Student: The site on this target, a DUF7683 domain-containing protein from Gammaproteobacteria, mixes acidic side chains with oily ones. How does a 76-residue minibinder cover the greasy parts without stranding the charges?

The target sequence is MSNAIDGIKRAVAGYSKFANESGTHNIEVDYELKPIKLSLLQEWFDVDPEDEDVAARYLINSIEINEEQAKALQPYVIDGVIDLDKYDFRLECYTDE

The starting binder is DEEDKLLLKMMKRMEKFFNLIRRFIEENVEDEEKLEYARKFLEKLQRHFYRKIGKKGSAFRDFRETFRKFLKIILN

The two are predicted to dock like this:
Amino acid sequence: MSNAIDGIKRAVAGYSKFANESGTHNIEVDYELKPIKLSLLQEWFDVDPEDEDVAARYLINSIEINEEQAKALQPYVIDGVIDLDKYDFRLECYTDE
Amino acid sequence: DEEDKLLLKMMKRMEKFFNLIRRFIEENVEDEEKLEYARKFLEKLQRHFYRKIGKKGSAFRDFRETFRKFLKIILN
Repeated sequence: MSNAIDGIKRAVAGYSKFANESGTHNIEVDYELKPIKLSLLQEWFDVDPEDEDVAARYLINSIEINEEQAKALQPYVIDGVIDLDKYDFRLECYTDE
Repeated sequence: DEEDKLLLKMMKRMEKFFNLIRRFIEENVEDEEKLEYARKFLEKLQRHFYRKIGKKGSAFRDFRETFRKFLKIILN
């Protein structure tokens, strides 16, 4: 019945490395991703596919992206380049409703 | 301008994230008392987010981190 990968869309959000005058890190870019198999995401982010924590298993949480993960994700970016020298990137999700 | 367009996009994304979290709670929490608590708490977080609208970056990232902690408690 529940197909957690159906209806979950993903993006990589790039945040400024430096706080602004208000002490926050602005979102600077947001790159939409092509569909990615859950098993690949679990592999790239070292997620246990049988983790009892459902949110962790489905990568619902915002997750910081390292260089190796950025390289794995780059082919799935619809329009943009994941440049870790420019921004701190996080994998984020939402539903398509 | 482009910053305003990004902010609007991210606000809509965050609303869709709230909907996803609501779906996960409804599908995975079996205890009715725990489920009702989770529903009410999620509504409070959503209202809090809308009150804080206008802070770029930190609001989105911080609220997502708050949901990580919340989900860990609710879905255990």

Tutor: We can take that one swap at a time, comparing each variant with the running best. All the structures and outcomes here are computed predictions, and real binding may differ.

Student: Binder K56, in a loop, only grazes target N26. What is K56T predicted to do to the interaction?

Tutor: It loosens it, and the model no longer places the binder with confidence. So slight a contact does not explain that; perhaps threonine's branching suits the loop's shape poorly. The starting design stays.

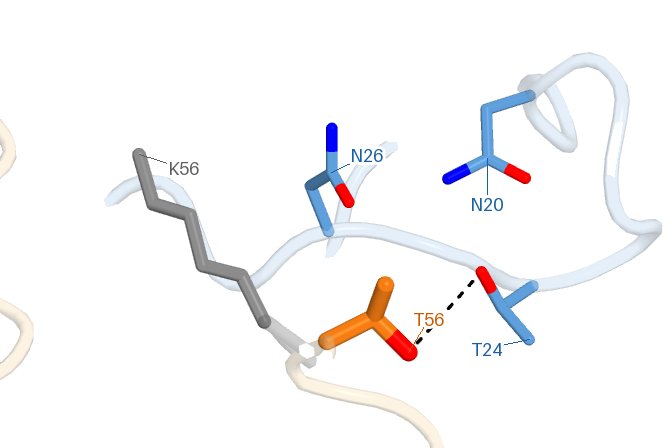
The K56T site near target N20, T24 and N26, with old side chains gray, new ones orange and target residues blue in these close-ups. Here and below, any dashes link polar atoms that lie close in one sampled model; the text follows the consensus of the predictions, so the two can differ.

Student: Binder R68, in helix 3, rests against target N61. Is R68A expected to keep, gain or lose binding?

Tutor: It is likely to gain, and it becomes the running best. Alanine still touches N61, while binder R23 picks up a hydrogen bond to target T95 and binder L75 meets target V54. Shedding a long, charged side chain may let the helices settle better.

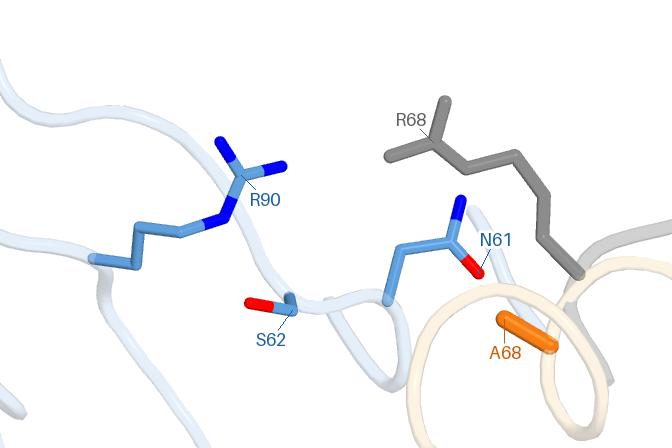
R68A beside target N61, S62 and R90.

Student: Binder F60, also in helix 3, lies against target I27. Is it true that F60S binds more poorly in the model?

Tutor: Yes, so it is dropped. No dependable pose emerges, probably because a small, polar serine cannot replace the ring's hydrophobic cover over I27.

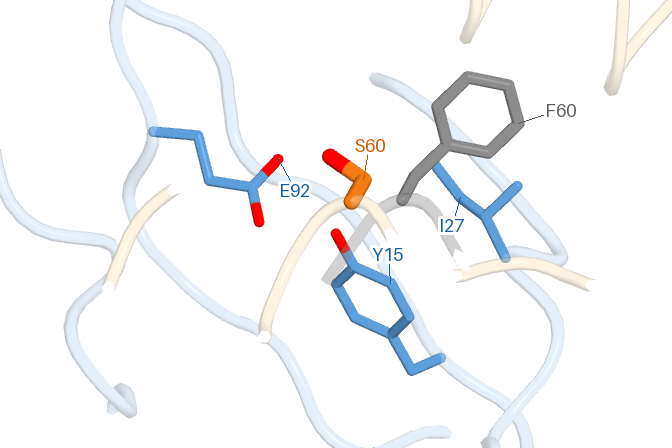
F60S with target Y15, I27 and E92.

Student: Binder G57, in the loop, hardly reaches target I27. Does G57I enhance predicted binding?

Tutor: No, it reduces it, and glycine stays. Isoleucine does contact target N26 and I27, but binder F17, R23 and L75 lose their contacts with target I60, T95 and V54, respectively. A branched side chain here may nudge the binder out of position.

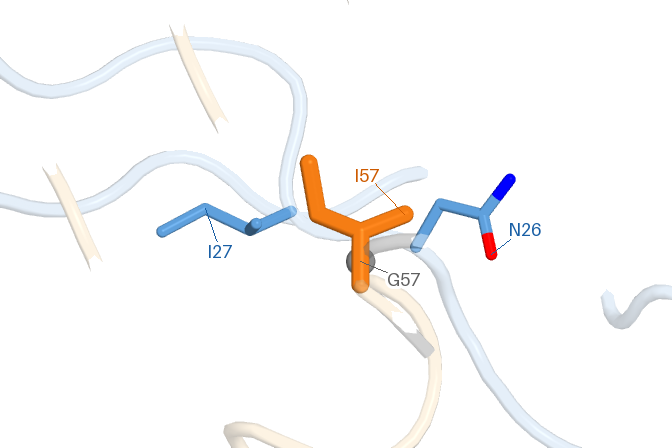
G57I next to target N26 and I27.

Student: Binder L6, in helix 1, sits on target I27 and E28. Is computed binding enhanced by L6R?

Tutor: No, it is greatly diminished, so leucine is kept. The binder's placement becomes uncertain. Although acidic E28 is close, this spot seems to need a nonpolar side chain against I27.

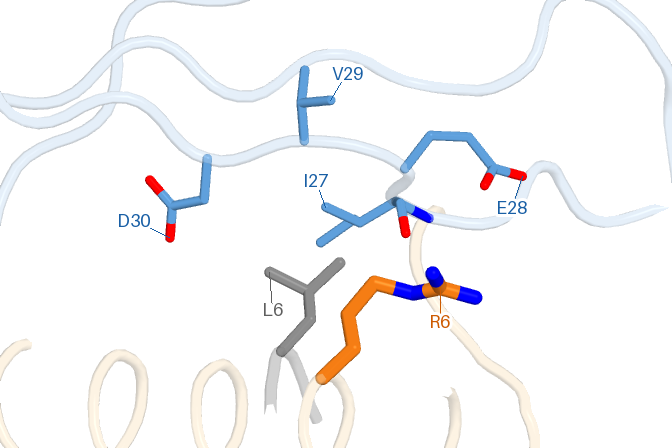
L6R alongside target I27, E28, V29 and D30.

Student: Back at binder G57, with its faint touch on target I27, does G57R send predicted binding up, down or flat?

Tutor: Up, and it joins R68A in the running best. Arginine lies against target N26 and I27, makes a backbone-to-backbone hydrogen bond with I27 and forms a salt bridge with target E28. Binder S58 adds a hydrogen bond to N26, though binder F17 and L75 give up contacts, as they do with isoleucine. The difference is probably the added polar links, including a charge pair isoleucine cannot make.

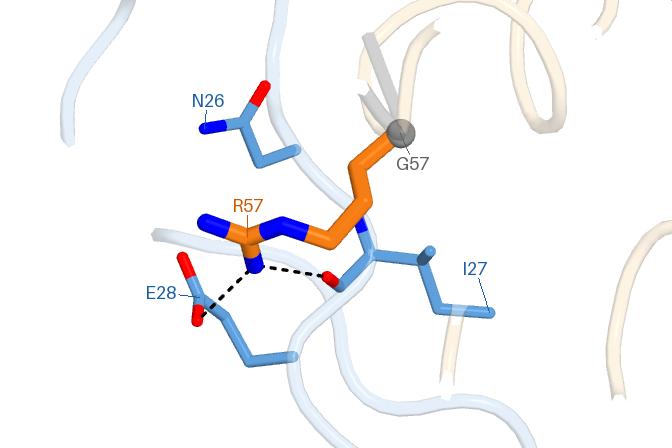
G57R with target N26, I27 and E28.

Student: Binder R64, in helix 3, leans on target E92, forms a salt bridge with it and hydrogen-bonds to the backbone of target C93. What does R64K do to the modelled interaction?

Tutor: Nothing notable; the interaction holds, and the running best keeps arginine. Lysine preserves only the salt bridge, which suggests that the positive charge matters more than the other contacts.

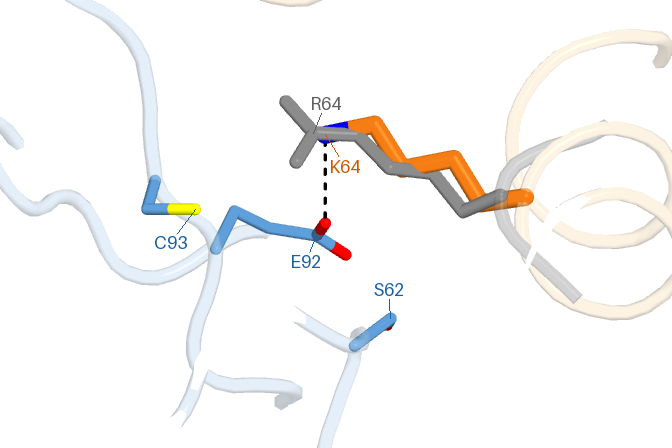
R64K near target S62, E92 and C93.

Student: Binder K16, in helix 1, touches target Y94 and T95, shares a backbone hydrogen bond with T95 and pairs with the charge of target D96. Should we expect K16Q to keep, gain or lose binding?

Tutor: It is likely to lose binding, so lysine remains. Glutamine still lies along Y94 and T95, but the salt bridge and backbone bond disappear. Their loss plausibly outweighs the new contacts that form elsewhere.

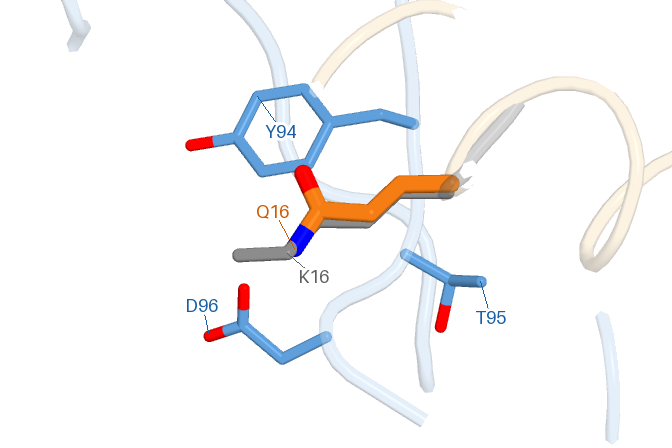
K16Q beside target Y94, T95 and D96.

Student: Binder N28, in helix 1, just brushes target V54. Would I be right that N28Y is predicted to bind more poorly than the running best?

Tutor: No, it is predicted to bind more strongly and is carried forward. Tyrosine settles against V54, binder F17 and L71 contact target I60, and binder K72 meets target D53. The larger ring probably reaches an oily surface that asparagine leaves mostly uncovered.

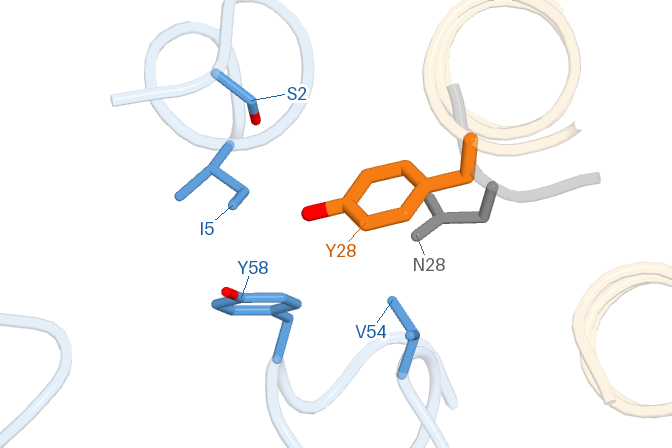
N28Y with target S2, I5, V54 and Y58.

Student: Binder R13, in helix 1, forms a salt bridge with target D30 and rests on target Y94. Does R13L enhance binding in the model?

Tutor: No, it reduces it sharply and is discarded. The model finds no reliable arrangement for the pair. Leucine could in principle touch Y94, but it offers D30 no countercharge, which is the likely problem.

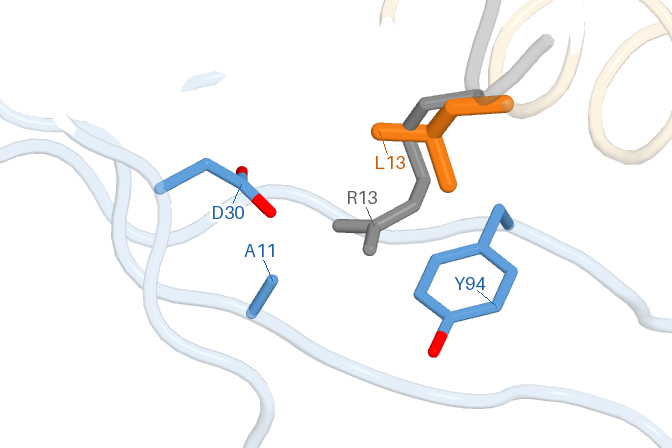
R13L laid onto the earlier design's pose, with target A11, D30 and Y94.

Student: Binder L20, in helix 1, nestles among target I8, C93, Y94 and T95. Is predicted binding enhanced by L20Y?

Tutor: No, it is much diminished, and leucine stays. Of those partners tyrosine keeps only T95, while binder K16 loses its contact with Y94 and its backbone bond to T95. The hydroxyl may be hard to accommodate in this largely nonpolar pocket.

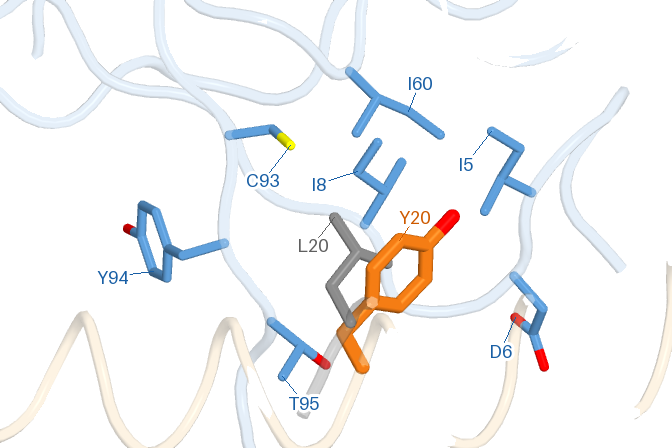
L20Y among target I5, D6, I8, I60, C93, Y94 and T95.

Student: Binder F60 still covers target I27. Up, down or flat: how does F60W affect computed binding?

Tutor: Down, by a lot, so phenylalanine is retained. Tryptophan keeps I27, touches target Y15 and hydrogen-bonds to Y15 and target E92. Yet binder R64 loses its bond to target C93, and binder F17 and E27 lose contacts too. The bigger ring may disturb the wider fit, so new hydrogen bonds are no guarantee of improvement.

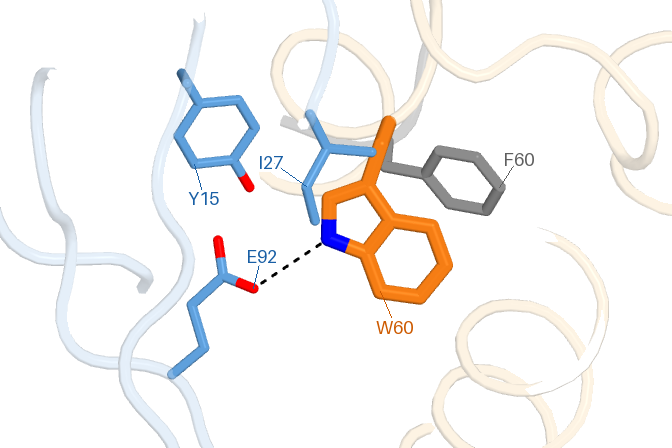
F60W near target Y15, I27 and E92.

Student: Returning to binder L6, which lies on target I27 and E28, what is L6V expected to do to the interaction?

Tutor: It loosens it, and the running best is unchanged. Valine misses I27 and only skims E28, and binder K9 loses its salt bridge with target D30. Being nonpolar is apparently not enough without leucine's reach.

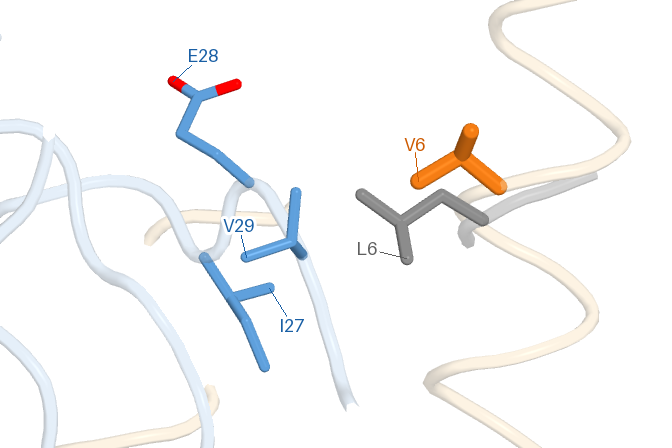
L6V alongside target I27, E28 and V29.

Student: Binder L75, near the end of helix 3, touches target V54. Is L75P predicted to keep, gain or lose binding?

Tutor: It is likely to lose binding and is set aside. Proline makes no lasting contact with the target, and binder K72 parts from target D53. Proline lacks the backbone hydrogen that a helix uses, so it may fray this end as well as removing an oily contact.

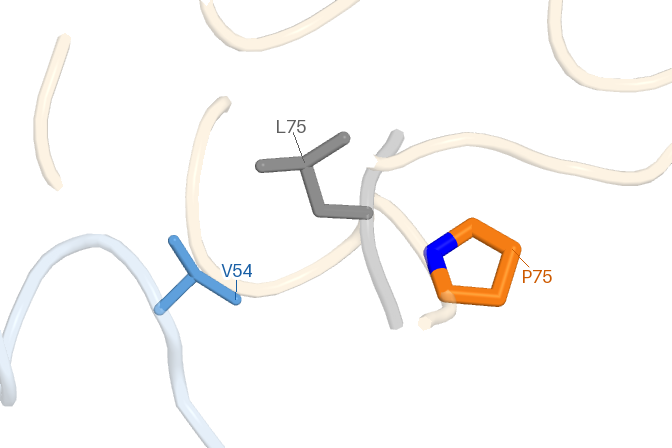
L75P with target V54.

Student: Binder R64 still has its contacts with target E92 and the C93 backbone. Is it true that R64Q is modelled to bind more poorly?

Tutor: Yes, so arginine stays. Glutamine touches target S62 instead, with no salt bridge to E92, and binder K72 loses its charge pairing with target D53. Since lysine is tolerated here, the missing positive charge is the likeliest cause.

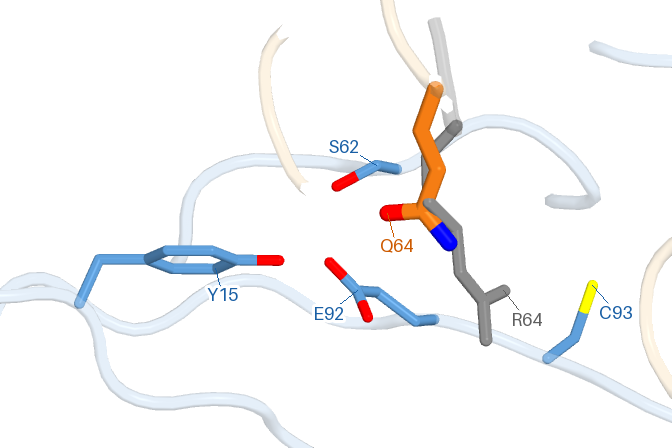
R64Q beside target Y15, S62, E92 and C93.

Student: Binder L20 remains among target I8, C93, Y94 and T95. Does L20F enhance predicted binding?

Tutor: Yes, it does, and it becomes the running best. Phenylalanine keeps all those partners and adds target A4, I5 and I60. Binder E27 also settles against target N3 and A4, although some contacts nearby are lost. The ring appears to fill the pocket more fully, and since tyrosine differs only by its hydroxyl, that group is the probable reason L20Y fares so badly.

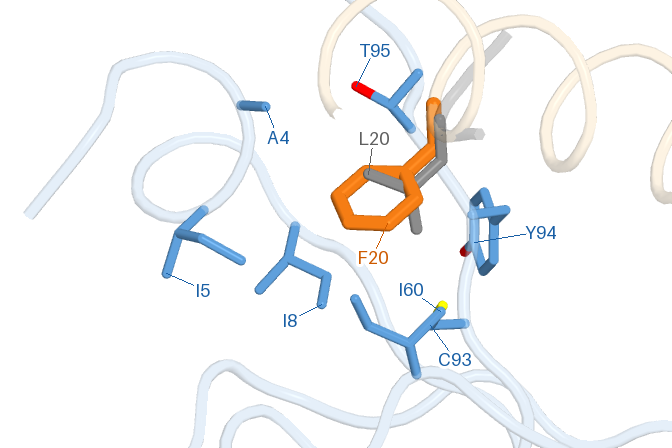
L20F among target A4, I5, I8, I60, C93, Y94 and T95.

Student: Which design is best overall?

Tutor: The one carrying L20F/N28Y/G57R/R68A. It is predicted to bind far better than the starting design, with a confidently modelled interface.

Its sequence is DEEDKLLLKMMKRMEKFFNFIRRFIEEYVEDEEKLEYARKFLEKLQRHFYRKIGKKRSAFRDFRETFAKFLKIILN

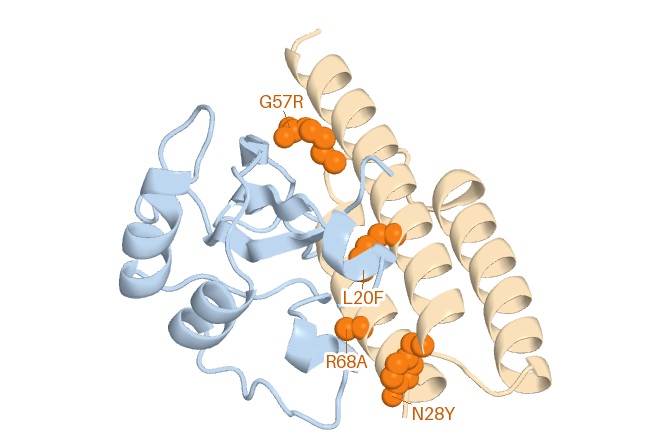
The whole final complex, with the target pale blue, the binder pale orange and the side chains that differ from the start as orange spheres.

Student: So what does this target want from a binder?

Tutor: The predictions favor well-fitted hydrophobic side chains, with positive charges facing the target's acids. Binder F20 fills the pocket around target I5, I8, I60 and C93, with binder F24 packed alongside, though that position is not varied here. Binder Y28 covers target V54, and leucine fares better than proline at binder position 75. Target I27 is best served by leucine at binder position 6 and phenylalanine at 60.

Among the charges, the predictions favor binder R13 facing target D30 and E32, binder K16 facing target D96, and binder R57 reaching target E28 while bonding to the I27 backbone. Either arginine or lysine suits binder position 64, opposite target E92. Alanine is preferred to arginine at 68, and lysine to threonine at 56.

On the binder, they argue against neutral replacements at 13, 16 or 64, a charge or a shorter side chain at 6, isoleucine at 57 and proline in the end of helix 3. Rings need particular care: tyrosine at 20 is strongly disfavored, and position 60 tolerates neither shrinking to serine nor growing to tryptophan.